# Side-chain swaps in an antibody against an SMI1/KNR4 family protein

The target is a bacterial SMI1/KNR4 family protein: MNNYQELLPTGYQWVKKQSIFGYEPFSQLQPWYLLSEEKIFWVHKNWRTDKKILVFAQRQDCDSLAGINFDENLNEFNEIYLIQGWTPEGFEIIETYKTFWEWFKSVIDDIQEWVEVE

The starting antibody Fv, numbered sequentially along each chain, is: VH: QVQLQESGPGLVKPSETLSVTCTVSGGSVSEEFSYWGWIRQPPGKGLEWIGSILYNGRTRYNPSLKSRVTISVDTSKNQFSLKLSSVTAADTAVYYCARTPTHVVGLIKIASGGLFAHWGQGTLVTVSS VL: DIQMTQSPSTLSASVGDSVTITCRASQSIRYELAWYQQKPGKAPKLLIYKASILESGVPSRFSGSGSGTEFTLTISSLQPDDFATYYCQQFKRPPWTFGQGTKLEIK

This is the structural model for those sequences.
């Protein structure tokens, strides 16, 4: 089995420890879901690419996924890529966040938009 | 293959409630990450999204219609329905139901949200005295 | 709300021509744009999604390009079956909005 718990950044560990992730019937981070442990996956094992990106979250309402960049040296950088999976290449990187926390701030913006459209 | 079929009243009097039902076959209205939408087209005019319902009953409505729209799902009949209250002649249109696709990657399904890949044939509803 | 504007409203062309239809968004939608074909009395048919990806079964003479706020649908080597109305639609943010349509007529 893949052991990726140690690859996940400190911010992710903190969020998980607060029990803020996807569950039935809803996510506390709607529209974002943190993937359950068995559903976390490597991009290079699912699309034709050599990019080492570990996907840990998805949008409920669109094809956006969030993944941790491990290109070149695993564990050296904790950049977060926002990717979308329906391009001819299988996916595209549409945003880059320098840290987990910069990505998580964007999650809060998405939550605000989600709530205010309702 | 998912197929959608609208059924509706044909004619509705002003101030009454317009009701249209979409029957789904070859798939389930309860499919995770699927959105089920209603779109209308007045004769000779363009397309207007009315609203959508997610598999878990969560709805989104076009703000221009929100006060008059209710979309619901009946999982036992594999149907979803539109009700539009207080209708006027401006609500005369062909009413389409539609489904957004999902895609599978690894062990997850990925939604498309507002991309309507499968459409019913449409049903004309006329609002007239 | 994101407004979608198509041009031209009507386009006359002959079988064998190449035509281009333009769609402009009032704010960036990145590439979250779809193109639909609609023939009289029929439901819209999805042709292209993500600005450039052809839906299964759509002929390769259809192509899409663009990102951000400006998008094009190109139909090369027009066939009789291609004379229809074409709509763009953004699917970045609700409310989901359509362009007003472009009617492609036989000359």
């Amino acid at each position: 089995m893949n052991n990726y718990q140690e690859l996940l950044p400190t911010g992710y560990q903190w969020v998980k420890k607060q029990s803020i992730f996807g569950y039935e019937p809803f996510s506390q981070l709607q529209p974002w879901y943190l993937l359950s442990e068995e559903k976390i996956f490597w991009v290079h094992k699912n699309w034709r690419t050599d990019k080492k990106i570990l996907v840990f979250a998805q949008r409920q309402d669109c094809d956006s996924l969030a993944g941790i960049n491990f290109d070149e040296n695993l564990n050296e950088f904790n950049e977060i890529y926002l990717i979308q999976g329906w391009t001819p290449e299988g996916f595209e990187i549409i945003e880059t966040y320098k840290t987990f926390w910069e990505w998580f701030k964007s999650v809060i913006d998405d939550i605000q938009e989600w709530v205010e459209v309702e | 293959q998912v197929q959608l079929q609208e059924s509706g009243p044909g004619l509705v009097k002003p101030s009454e409630t317009l009701s249209v039902t979409c029957t789904v076959s070859g798939g389930s209205v309860s499919e995770e990450f699927s959105y089920w939408g209603w779109i209308r087209q007045p004769p000779g005019k363009g397309l207007e999204w009315i609203g959508s319902i997610l598999y878990n009953g969560r709805t989104r409505y076009n703000p221009s219609l929100k006060s008059r729209v209710t979309i619901s799902v009946d999982t036992s009949k594999n149907q979803f329905s539109l009700k539009l209250s207080s209708v006027t002649a401006a609500d005369t249109a062909v009413y389409y139901c539609a489904r957004t696709p999902t895609h599978v990657v690894g062990l997850i399904k990925i939604a498309s949200g507002g991309l309507f890949a499968h459409w019913g044939q449409g049903t004309l509803v006329t609002v007239s005295s | 709300d994101i407004q979608m504007t198509q041009s031209p409203s009507t386009l006359s062309a002959s079988v064998g021509d190449s035509v281009t239809i333009t769609c402009r968004a009032s704010q960036s939608i990145r590439y979250e744009l779809a193109w639909y074909q609609q023939k009289p009395g029929k439901a819209p048919k999805l042709l292209i999604y993500k600005a450039s990806i052809l839906e299964s079964g759509v002929p390769s003479r259809f192509s899409g390009s663009g990102s951000g706020t400006e998008f094009t649908l190109t139909i090369s080597s027009l066939q009789p079956d291609d004379f229809a109305t074409y709509y763009c639609q953004q699917f970045k943010r609700p409310p989901w909005t359509f362009g007003q349509g472009t009617k492609l007529e036989i000359k």

All structures and outcomes here are computed predictions about the interface, not measurements.

## Heavy V105I/I110F and light R30S

Would the antibody bind better or worse after these swaps?

Prediction: Worse, apparently. Heavy I105 keeps target W47 but trades F41 and N46 for W86, heavy F110 loses target L65, and light S30 leaves target I94. The hydrogen bond from the heavy G106 backbone to target N46 also disappears. This candidate alone cannot apportion the blame.

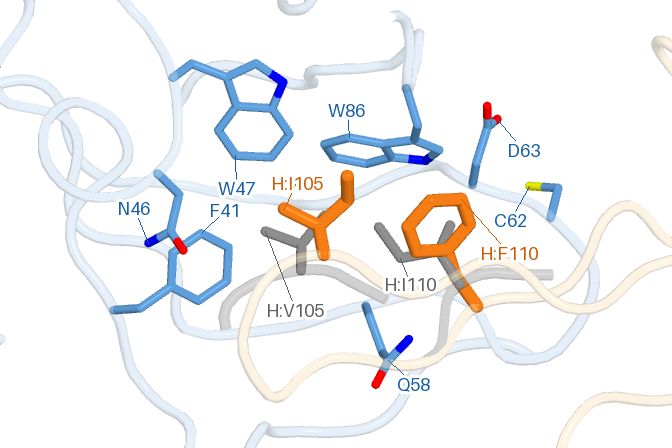
Heavy I110F and V105I near target F41, N46, W47, D63 and W86, with old side chains gray, new ones orange and target residues blue. These views use one predicted model apiece and draw its polar contacts as dashes; the text counts only contacts that most of the models share.

## Light Y31W

What does light Y31W do to affinity?

Prediction: Lowers it. In CDR-L1, tyrosine both rests against target E92 and hydrogen-bonds to it, while tryptophan keeps only the packing. The missing hydroxyl may explain the drop, though heavy V105 and G106 also lose hold of target N46.

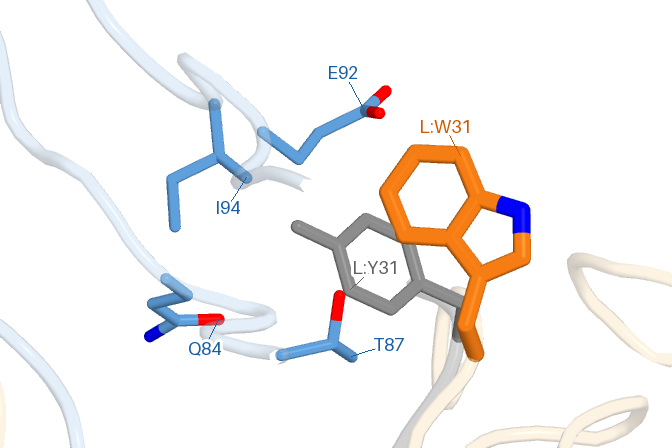
Light Y31W beside target Q84, T87, E92 and I94.

## Heavy I108R

Does heavy I108R affect how the antibody binds?

Prediction: It seems to: binding weakens sharply. This CDR-H3 isoleucine nestles against target L35, K39 and F41. The arginine candidate cannot be placed reliably, so its contacts are unknown, but a positive charge probably suits neither the hydrophobic residues nor the lysine.

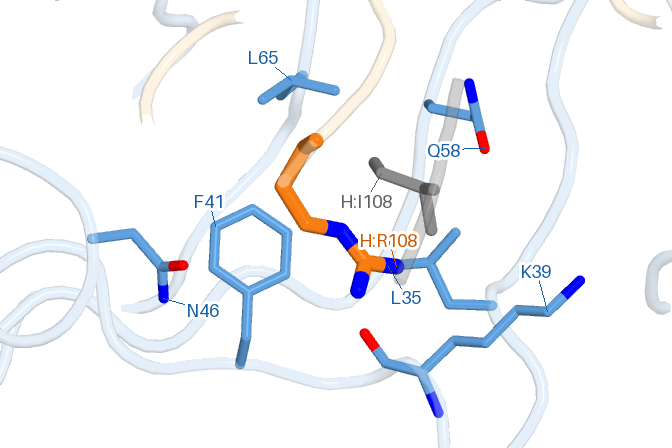
Heavy I108R, overlaid on the earlier design's pose, near target L35, K39 and F41.

## Light R30S

Does light R30S on its own reduce binding?

Prediction: Yes, it reduces it. Serine gains a hydrogen bond to target E92 but gives up arginine's contact with target I94, and CDR-H3 again slips from target N46. A long, positive side chain may be the better match for this acidic spot.

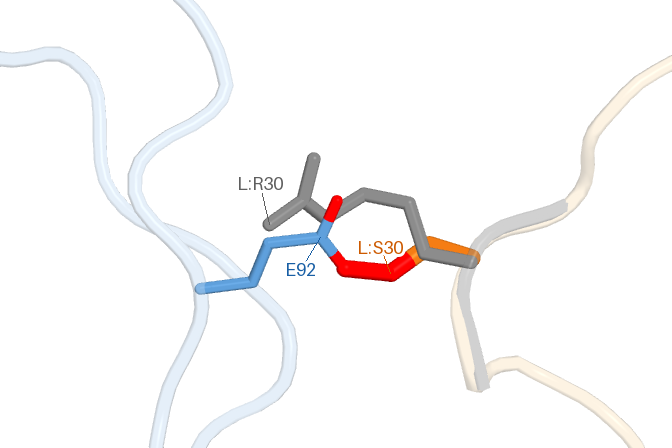
Light R30S beside target E92, with the old binder overlaid on the new pose.

## Heavy V105T/L107F and light K50R

Is this candidate a poorer binder than the working design?

Prediction: Yes, a far poorer one. Before the swaps, heavy V105 lies against target F41, N46 and W47, and heavy L107 grazes target E38 and K39. Light K50, in CDR-L2, makes a salt bridge to target D63 and a hydrogen bond to Q84. The candidate has no trustworthy pose, so contacts cannot show which swap does the harm.

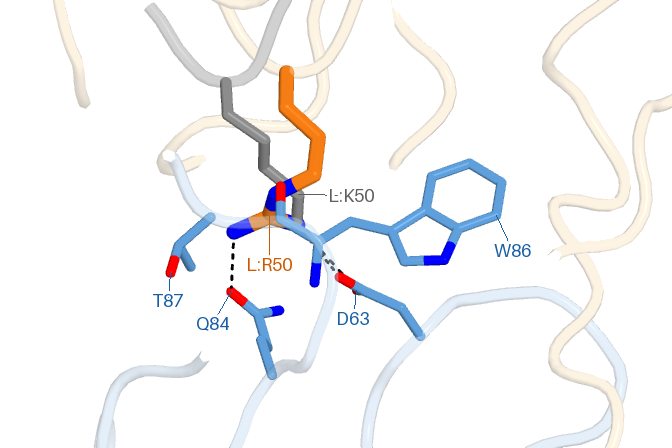
Light K50R among target D63, Q84, W86 and T87.

## Heavy L107V

It is a basic question, but what does heavy L107V do to affinity?

Prediction: Reduces it. Valine settles against target K39, which leucine only brushes, yet neighboring heavy V105 and G106 lose target N46. Branching close to the backbone may shift the tip of CDR-H3.

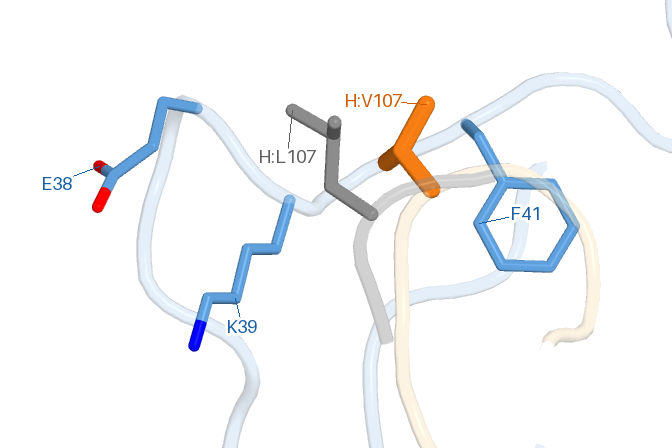
Heavy L107V near target E38, K39 and F41.

## Heavy Y35F/R60Y/I110L

Would the antibody bind better or worse with a swap in each heavy CDR?

Prediction: Better. Heavy F35 stays against target D61. Heavy Y60 keeps target W114 but forfeits arginine's salt bridges to D61 and E118, while heavy L110 keeps target D63 and L65 and exchanges W86 for G85. New hydrogen bonds link heavy Y55 to target Q60 and light R30 to target Q84, so a better overall fit may outweigh the lost charge pairs. All three swaps enter the working design.

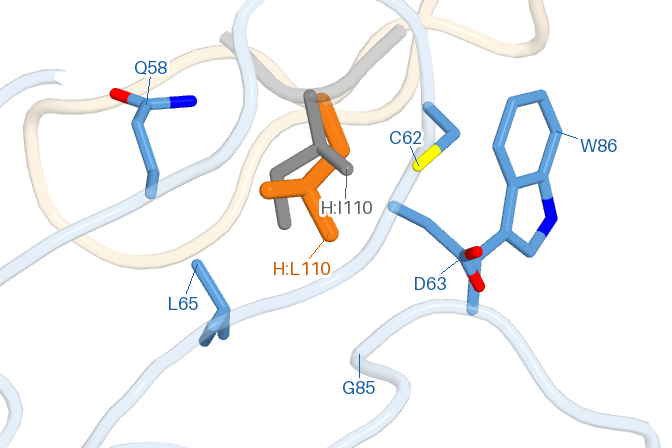
Heavy I110L among target D63, L65, G85 and W86.

## Heavy R58K

What does heavy R58K do to affinity?

Prediction: Lowers it. Both side chains are positive, and both lean on target W114 from CDR-H2. Arginine's flat guanidinium group may suit the ring better, but the only contact lost is a distant one, between light R30 and target Q84.

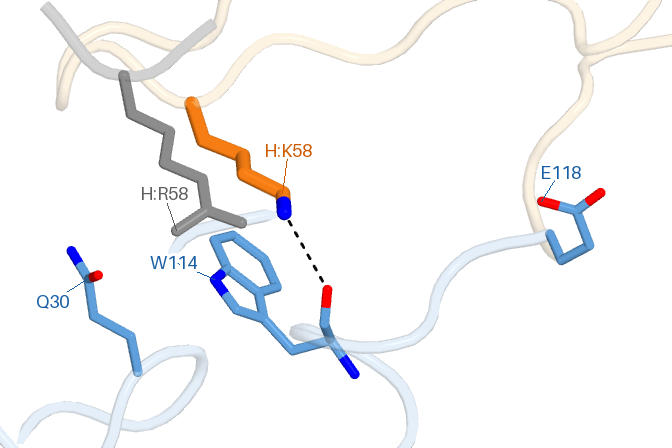
Heavy R58K near target Q30, W114 and E118.

## Heavy F35Y

Does restoring this CDR-H1 tyrosine affect binding?

Prediction: It seems to: binding weakens. Either ring touches target D61, and the hydroxyl adds no hydrogen bond to the target, so it may be shielded from water without compensation. This reversal isolates one of the earlier swaps and supports keeping phenylalanine.

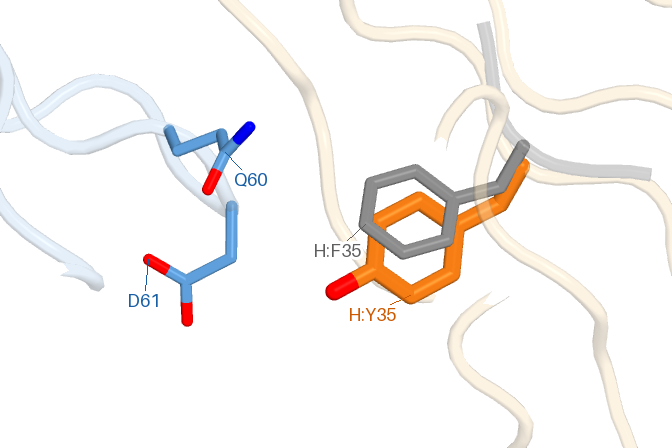
Heavy F35Y beside target Q60 and D61.

## Heavy T102I

Does heavy T102I reduce binding?

Prediction: Yes, it does. The CDR-H3 threonine skims target W86, whereas isoleucine finds no lasting partner. Heavy L110 picks up target W86, but light R30 loses its hydrogen bond to target Q84. The extra hydrophobic surface seems to go unused.

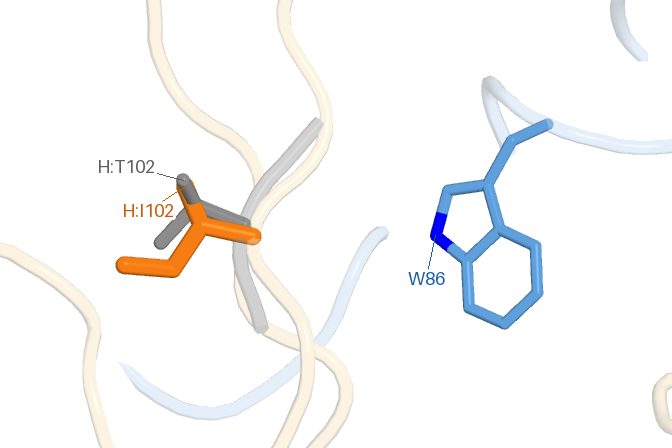
Heavy T102I near target W86.

## Heavy F33N/L110T/S112I

Is this candidate a poorer binder than the working design?

Prediction: Yes, a poorer binder. In CDR-H1, N33 hydrogen-bonds to target E24 instead of covering Q58 and Q60. In CDR-H3, T110 trades target L65 and G85 for W86, and I112 moves from target W86 to D63. Between them, heavy A111 loses its packing with target D61 and C62. Reduced nonpolar contact is a plausible cause, though no swap is isolated.

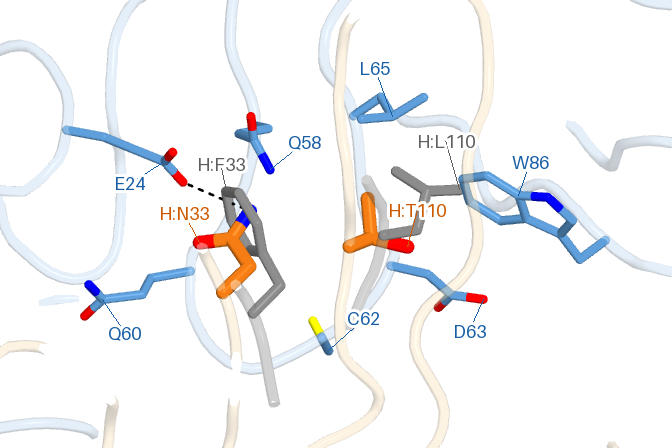
Heavy L110T and F33N with target E24, Q58, Q60, D63, L65 and W86.

## Heavy I108M

Put simply, what does heavy I108M do to affinity?

Prediction: Reduces it greatly. Methionine keeps target F41 but shifts from K39 to W47, and the bond from heavy G106 to target N46 is lost. Since arginine also fares badly here, the site probably needs isoleucine's compact, branched shape as well as its hydrophobicity.

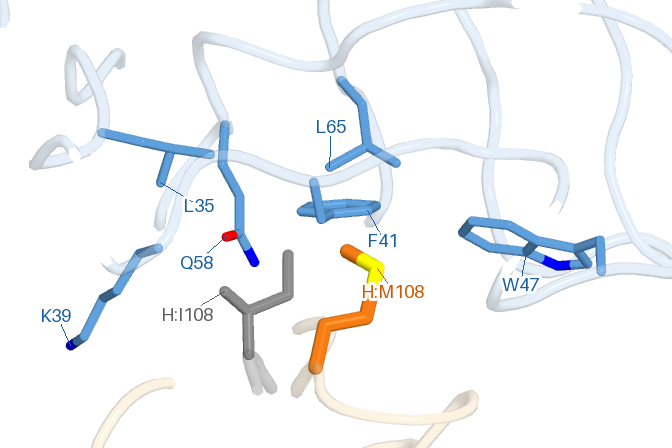
Heavy I108M among target L35, K39, F41 and W47.

## Heavy S112A and light Y31F/E32R

Would the antibody bind better or worse after these swaps?

Prediction: Worse, apparently. Light R32 turns a like-charge pairing with target D63 into a salt bridge, and heavy A112 keeps target W86. However, light F31 loses tyrosine's hydrogen bonds to target Q84 and E92 and its packing against Q84, T87 and P88. Light R30 also lets go of target Q84. These losses may outweigh the new salt bridge.

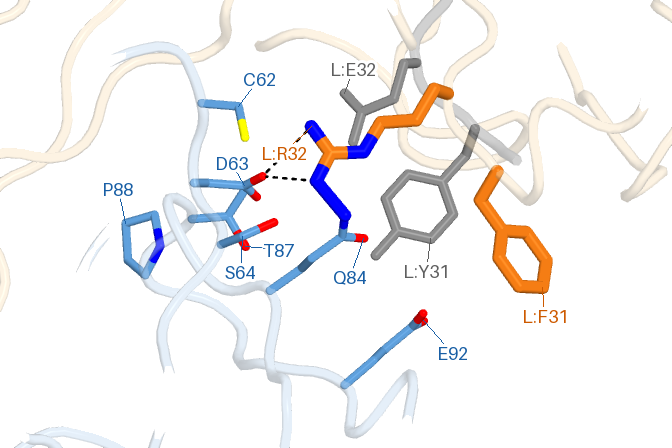
Light E32R and Y31F near target D63, Q84, T87, P88 and E92.

## Heavy S112Y

What does heavy S112Y do to affinity?

Prediction: Lowers it substantially. Serine tucks against target W86, while tyrosine lies against D63 instead. Heavy P101 and H103 lose target W86 too, suggesting that the bulky ring pries CDR-H3 away from that tryptophan.

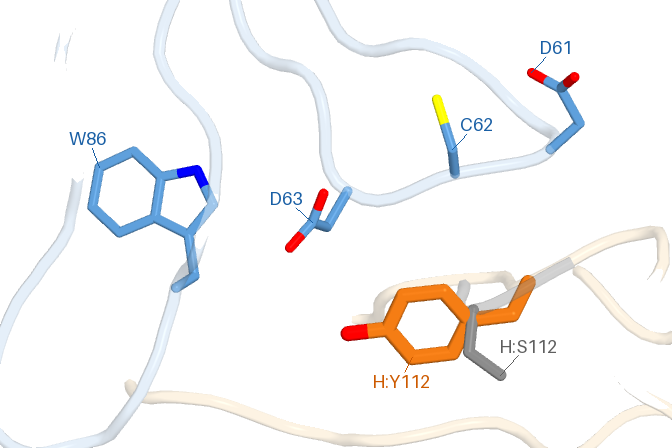
Heavy S112Y beside target D61, C62, D63 and W86.

## Light E32D

Does light E32D affect how the antibody binds?

Prediction: It seems to: binding improves. Aspartate preserves the CDR-L1 hydrogen bond to target Q84 and still sits near the negative D63, so local contacts do not explain the gain. The shorter side chain may let the antibody settle differently, as heavy L54 now reaches target D61 and heavy R58 forms a salt bridge with target E118. The swap joins the working design.

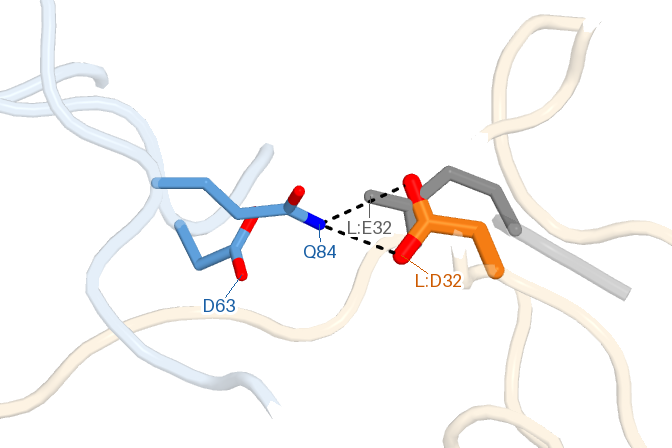
Light E32D beside target D63 and Q84.

## Light R30H

Does light R30H reduce binding?

Prediction: Yes, it reduces it. In the working design, arginine hydrogen-bonds to target Q84, pairs its charge with E92 and touches I94. Histidine retains only the last contact. Like serine, it probably lacks the reach and dependable charge to do all these jobs.

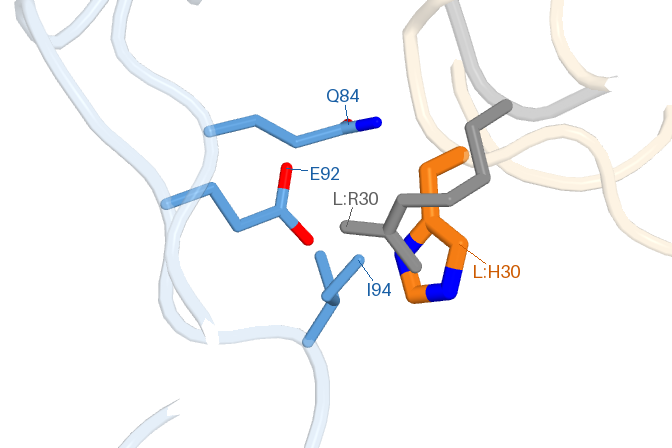
Light R30H near target Q84, E92 and I94.

## Light I53V

Is the light I53V candidate a poorer binder than the working design?

Prediction: Yes, a poorer binder. The CDR-L2 isoleucine rests on target P88, which valine, a carbon smaller, hardly reaches. Across the interface, heavy R58 loses target E118, so this small contact may help steady the whole pose.

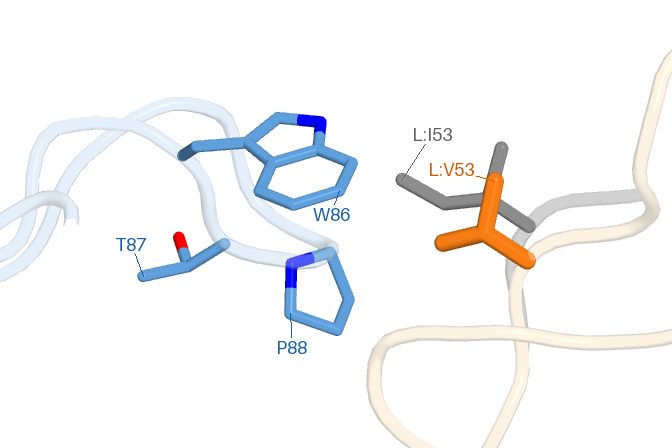
Light I53V near target W86, T87 and P88.

## What the target wants from a binder

The best design carries heavy Y35F/R60Y/I110L and light E32D. It has a confidently modelled interface and is predicted to bind far better than the start.

Its sequence is: VH: QVQLQESGPGLVKPSETLSVTCTVSGGSVSEEFSFWGWIRQPPGKGLEWIGSILYNGRTYYNPSLKSRVTISVDTSKNQFSLKLSSVTAADTAVYYCARTPTHVVGLIKLASGGLFAHWGQGTLVTVSS VL: DIQMTQSPSTLSASVGDSVTITCRASQSIRYDLAWYQQKPGKAPKLLIYKASILESGVPSRFSGSGSGTEFTLTISSLQPDDFATYYCQQFKRPPWTFGQGTKLEIK

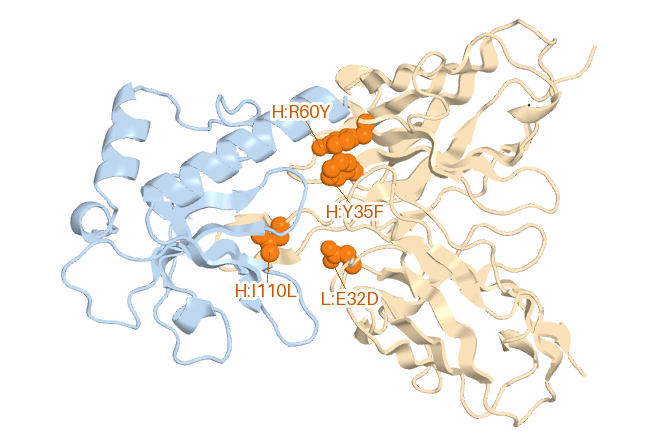
The final complex, with the target pale blue, the binder pale orange and side chains that differ from the start as orange spheres.

The predictions favor a closely fitted CDR-H3: isoleucine at heavy 108 against target K39 and F41, a small residue at heavy 112 beside target W86, and heavy V105 and G106 holding target N46. Phenylalanine is preferred to tyrosine at heavy 35, and arginine to lysine at heavy 58. Heavy Y60 and L110 belong to the favored combination, although their separate contributions are unknown.

On the light chain, the predictions favor a long, positive R30, a hydroxyl-bearing Y31 and a short D32 around target Q84 and E92, with I53 large enough to reach target P88. The largest predicted losses from single swaps come from replacing heavy I108 or putting a bulky ring at heavy 112. Even conservative swaps are best avoided where they loosen the hold on target N46, Q84 or P88.